Designing a nanobody against the UPF0235 protein KGY41_05715

The target is KGY41_05715, a small UPF0235 family protein from Desulfovermiculus.

Target sequence: MYKADQCIQPQSQGCQIRIWVQPGAKKTELAGLYQGCIKVRLKAPPVDNKANRELVAFLAHTLGLKPRHIRLTSGQNSRKKIFHIQMDAQPDVSSLRRALCP

The site spans a helix end (H61 to L63), the following loop (G64 to K66), strand residues C15 and I85, and the stretch from M87 to P102, which includes a short helix.

Starting nanobody: QVQLQESGGGLVQAGGSLRLSCAASGRTDRIVLMGWFRQAPGKEREFVAAINTIFGSTNYADSVKGRFTISRDNAKNTVYLQMNSLKPEDTAVYYCAARSFDSPREYFGYWGQGTQVTVSS

Predicted starting complex, target first:
Amino acid sequence: MYKADQCIQPQSQGCQIRIWVQPGAKKTELAGLYQGCIKVRLKAPPVDNKANRELVAFLAHTLGLKPRHIRLTSGQNSRKKIFHIQMDAQPDVSSLRRALCP
Amino acid sequence: QVQLQESGGGLVQAGGSLRLSCAASGRTDRIVLMGWFRQAPGKEREFVAAINTIFGSTNYADSVKGRFTISRDNAKNTVYLQMNSLKPEDTAVYYCAARSFDSPREYFGYWGQGTQVTVSS
């Protein structure tokens, strides 16, 4: 059973992704999978709006999207965060997995 | 790294059509955007069209909307630009460009050598 399938939930208008934040990093970067989530190392603690906005910007850059397409739906003050990526169609899941789990 | 090779340019009469191709090779598994830019003599390079490889979404410059269509063949790592209703002002060198996840550059970090499109009256 692939753990990446737990992290990415395709929907008719985009997808949800589950993120685990590892704070205290020198730079924000992808760090594989952890506990059914895509792990992201983050410089700031994962508990304020600035950190959440930086994570949205990072995900948008990684996926070639504009930040307005990415919305935090759960985990405002938590290491475990769920984001919705709003698009008119479902993603190519294989390509999305490769971009988020290199 | 990523290498891009354009093809399909040429001479065409106004009102005609051309289809450009761009084949990507190398580390193509990390490409998130592919697109086209063009540069007419004495002018700056300008954006034409782009496609997101994960979501399939497309964006076009206003000057080409309704006439040009970008598409992608994921199996071949190739994008196409179908150019219809061509005008003399579309005359330019057309460049394929790509953005990779691991590119240090902000927008497009990889570029092809370009293919000439000439639209005659």

Residues are numbered sequentially along each chain, not by an antibody scheme. All structures and outcomes here come from computation, and none has been measured. Each trial alters the best design so far, called the template. Substitutions are always in the binder.

Trial 1 makes I54->D in CDR2, and the variant ranks far lower, with no reliable pose. In the template, I54 lies against target L63, S95 and L96, and its backbone hydrogen-bonds to that of target D92. Aspartate probably fails because it puts a charge on a largely nonpolar patch, near another acid.

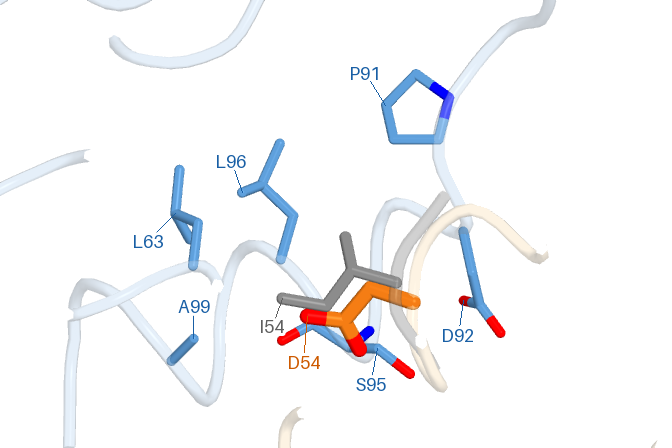
I54->D laid onto the template's pose near target L63, D92, S95 and L96, with the old side chain gray, the new one orange and target residues blue. The close-ups each come from a single predicted structure, whose polar contacts are dashed; the description keeps to bonds found in a majority of the models.

Trial 2 combines R105->S and G109->E in CDR3. Predicted binding is stronger, and this becomes the template. Position 105 only grazes target H61 before and after, and 109 has no lasting contact, so the contacts do not explain the gain.

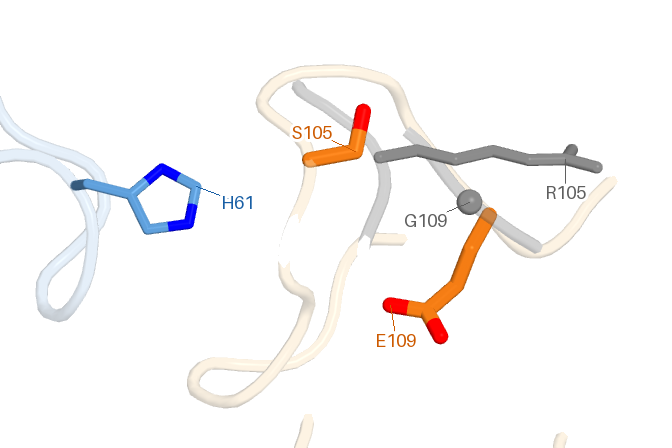
R105->S and G109->E, with target H61.

Trial 3, N59->W in CDR2, underperforms in silico. N59 brushes target K66, and tryptophan adds only a light touch on target G64. The large ring seems to find nowhere to bury itself at this edge of the site.

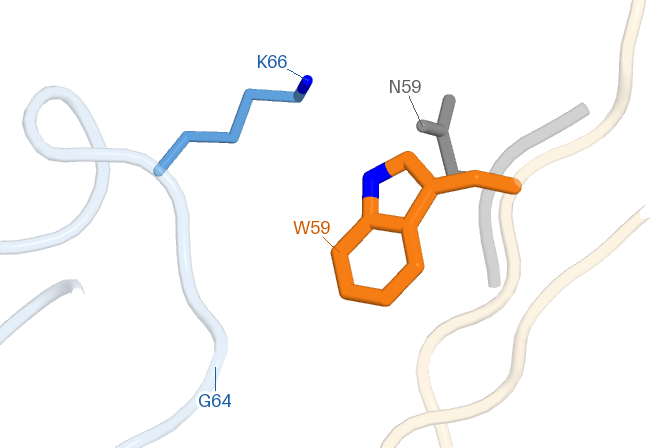
N59->W, with target G64 and K66.

Trial 4 pairs T53->V with N59->G in CDR2, and predicted binding is reduced. V53 keeps threonine's faint contact with target D92 and adds one with S95, while G59 loses touch with target K66. Binder N74 gains a hydrogen bond to target D92, evidently too little to compensate. Either substitution could be responsible.

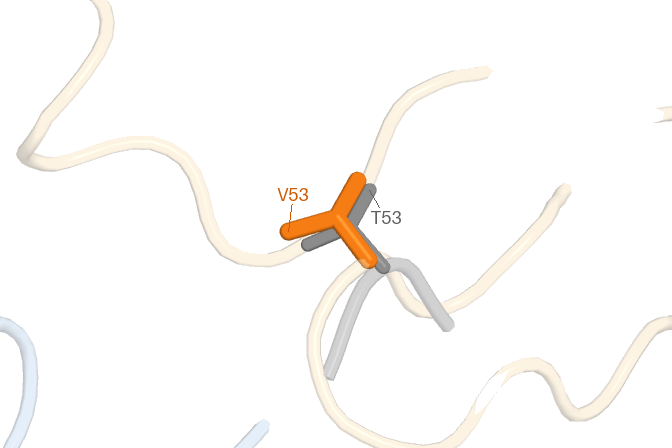
T53->V, with no target residue close enough to draw.

Trial 5, S103->A in CDR3, ranks higher and is carried forward. The hydrogen bond from 103 to target H61 uses the backbone, so it survives removal of the hydroxyl. Binder R99 and E106 gain close contact with H61, while binder F101 loses target R98. Alanine may let the loop settle more snugly around the histidine.

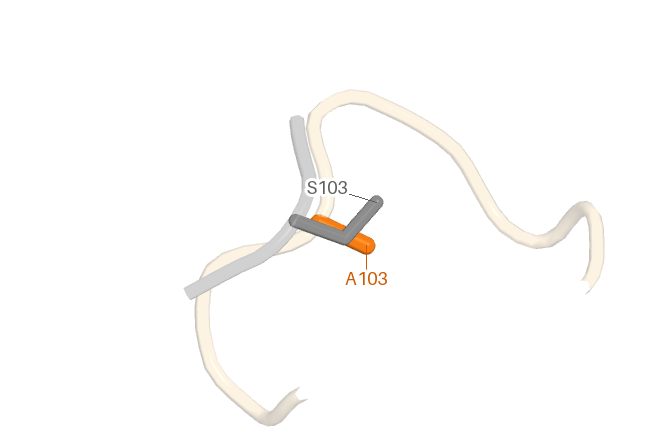
S103->A, with no target residue close enough to draw.

With N52->K and F55->L in CDR2, trial 6 is predicted to bind much worse and cannot be placed with confidence. In the template, N52 hydrogen-bonds to the backbone of target L63 and G64, and F55 fills a hydrophobic pocket formed by target C15, L65, I85, M87 and P91. Lysine may be too long for the first role and leucine too small for the second.

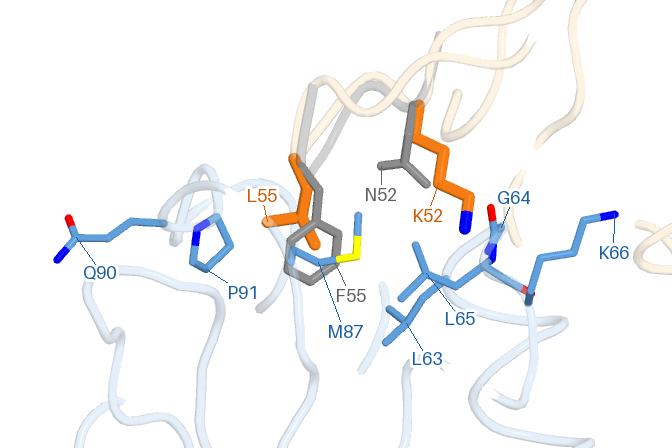
N52->K and F55->L laid onto the template's pose, with target L63, G64, L65, M87 and P91.

Trial 7 makes D29->F in CDR1 with F101->Y and E106->P in CDR3, and predicted binding is weaker. F29 presses on target R98, which aspartate only skimmed, and Y101 keeps phenylalanine's contacts with target T62, A99 and P102. P106 gives up glutamate's hydrogen bond and snug fit with target H61, a plausible but unisolated cause.

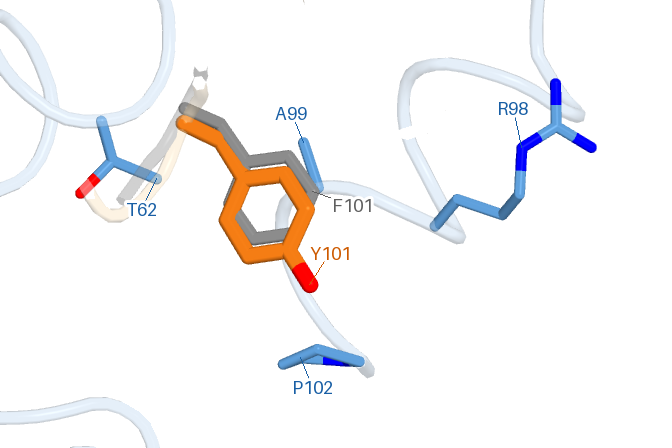
F101->Y, with target T62, R98, A99 and P102.

Trial 8 brings together F55->L, F101->Y and S105->Y. It ranks far lower, and its pose is uncertain. Tyrosine at 105 adds bulk where serine just reached target H61. Suspicion falls mainly on the loss of the F55 ring from its pocket, which trial 6 shares, though neither trial tests it alone.

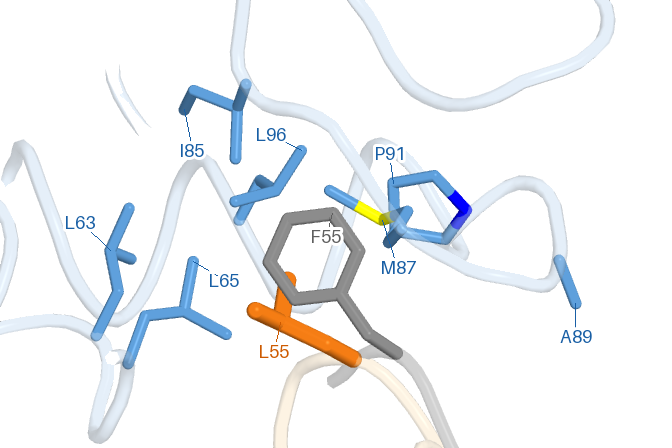
F55->L, with target L63, L65, I85, M87 and P91.

In trial 9, V32->Y in CDR1 sharply reduces predicted binding and leaves no dependable pose. V32 rests against target L63 at the helix end, where there is probably no room for a tyrosine ring.

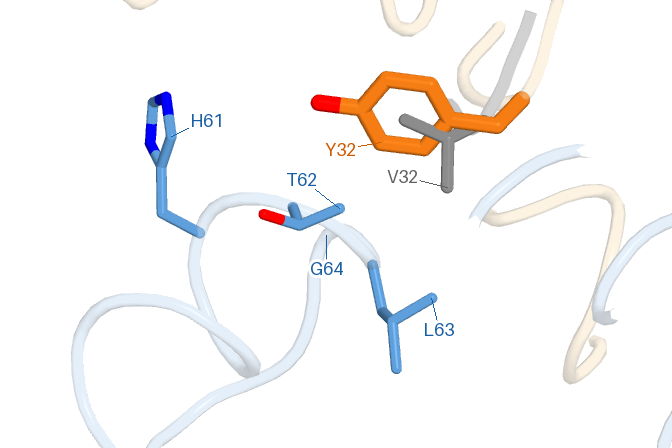
V32->Y, with target H61, T62, L63 and G64.

Trial 10 combines M34->I in CDR1 with F101->Y and Y107->E in CDR3. It outperforms the template in silico and replaces it. Y101 keeps target T62 and A99 and trades P102 for R98, while binder I54 gains contact with target L63. Positions 34 and 107 make no stable target contact before or after, so any effect from them is presumably indirect. The gain belongs to the set as a whole.

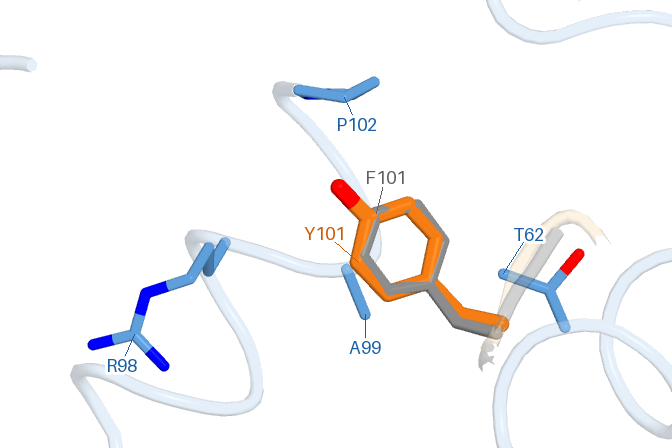
F101->Y, with target T62, R98, A99 and P102.

Trial 11, with D29->E, N52->A and N59->G, ranks lower. E29 makes fuller contact with target R98, but A52 loses the hydrogen bonds to the target backbone and G59 no longer reaches target K66. Binder I54 picks up target P91, and binder F55 picks up target G14 and Q90. This suggests that CDR2 shifts without its asparagine anchor.

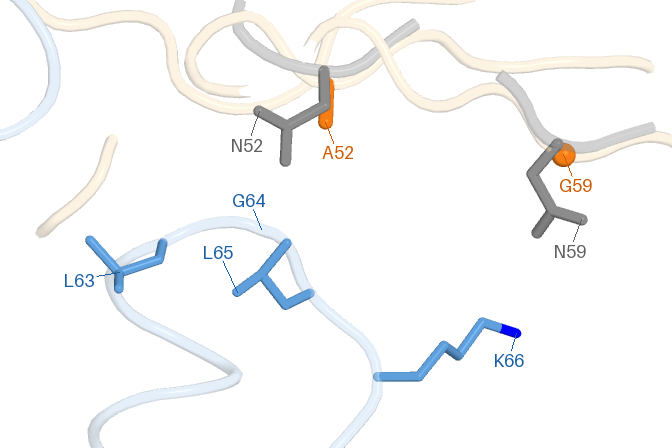
N52->A and N59->G, with target L63, G64, L65 and K66.

Trial 12 makes Y101->Q, and predicted binding is essentially unchanged, so the template keeps tyrosine. Glutamine still lies against target T62 and A99, loses R98, and adds a hydrogen bond to the A99 backbone. A polar contact can apparently stand in for the ring here.

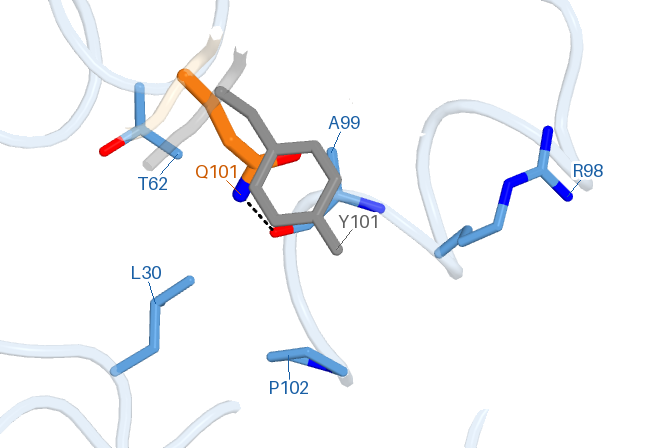
Y101->Q, with target L30, T62, R98, A99 and P102.

For trial 13, F55->M, R99->D and A103->K, predicted binding is far weaker and no trustworthy pose emerges. Methionine takes the ring out of the pocket. Aspartate replaces the long arginine that hydrogen-bonds to both the side chain and backbone of target H61, and lysine adds bulk and charge near that same histidine. Any of these could contribute.

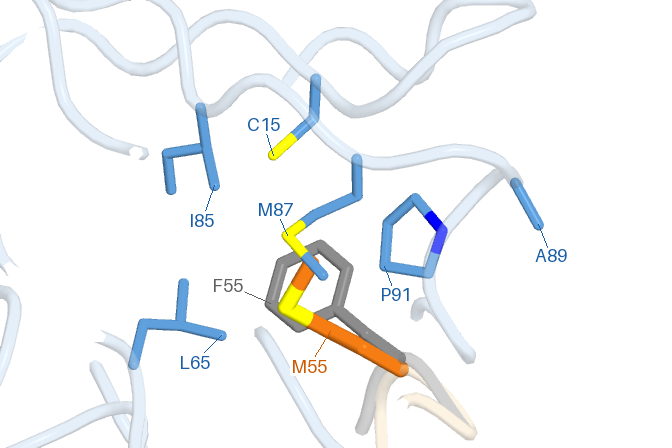
F55->M laid onto the template's pose, with target C15, L65, I85, M87 and P91.

Trial 14, N52->R alone, is predicted to bind much worse. Arginine lies against target G64 and still hydrogen-bonds to its backbone, but the bond to target L63 is gone. Binder L33 loses target G64, and binder F55 gains target Q90. The long side chain likely displaces its neighbors from a spot that suits a short amide.

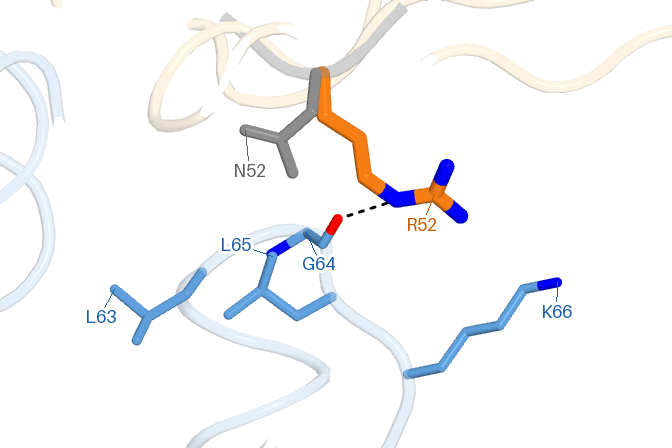
N52->R, with target L63, G64, L65 and K66.

Trial 15 pairs N52->V with S105->D and underperforms by a wide margin in silico. V52 sits against target G64 and L65, but its side chain cannot hydrogen-bond, and binder I54 and F55 gain the same contacts as in trial 11. D105, like serine, only grazes target H61. The lost hydrogen bonds at 52 are the likelier cause, suggesting that compactness is not enough.

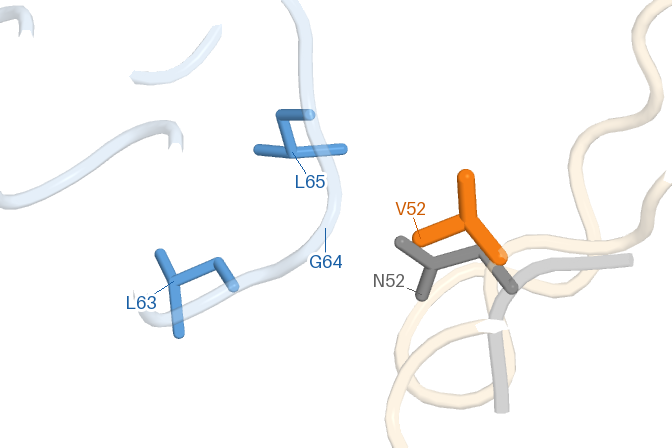
N52->V, with target L63, G64 and L65.

Trial 16 makes A103->Y and E106->I, and the variant ranks lower. Y103 keeps the backbone hydrogen bond to target H61, and the backbone of binder D29 gains one to target R98. I106 loses glutamate's hydrogen bond and most of its contact with H61. That echoes trial 7, although the bulk at 103 may also matter.

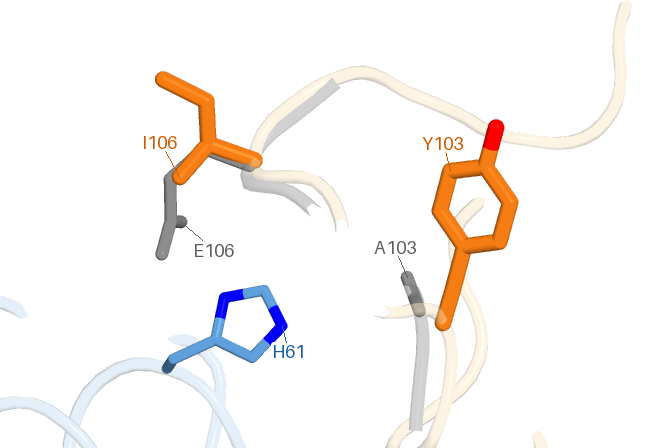
A103->Y and E106->I, with target H61.

The best design overall is that of trial 10, carrying M34->I, F101->Y, S103->A, R105->S, Y107->E and G109->E. It ranks far higher than the start, and its modelled interface is confident.

Final nanobody: QVQLQESGGGLVQAGGSLRLSCAASGRTDRIVLIGWFRQAPGKEREFVAAINTIFGSTNYADSVKGRFTISRDNAKNTVYLQMNSLKPEDTAVYYCAARSYDAPSEEFEYWGQGTQVTVSS

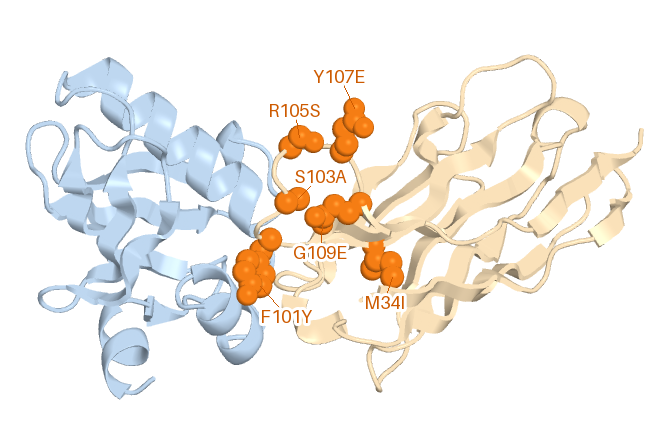
The whole final complex, with the target pale blue, the binder pale orange and side chains that differ from the start as orange spheres.

Against this target, the predictions favor a CDR2 with a short polar N52 bonded to the backbone of target L63 and G64, a hydrophobic I54 against target L63 and L96, and an aromatic F55 in the pocket by target L65, I85 and M87. In CDR1, compact V32 and nonpolar L33 cover the helix end. In CDR3, R99 and E106 hydrogen-bond to target H61, helped by the backbone of a small A103, while 101 accepts a ring or glutamine against target T62 and A99. Framework K76 adds a salt bridge to target D92, though no trial tests it.

The predictions disfavor aspartate at binder position 54, large rings at 32 or 59, and arginine at 52. Every other variant that replaces N52, F55, R99 or E106 also ranks lower, though always with accompanying substitutions. The gains come from leaving those anchors intact and adjusting positions around them, mostly in CDR3.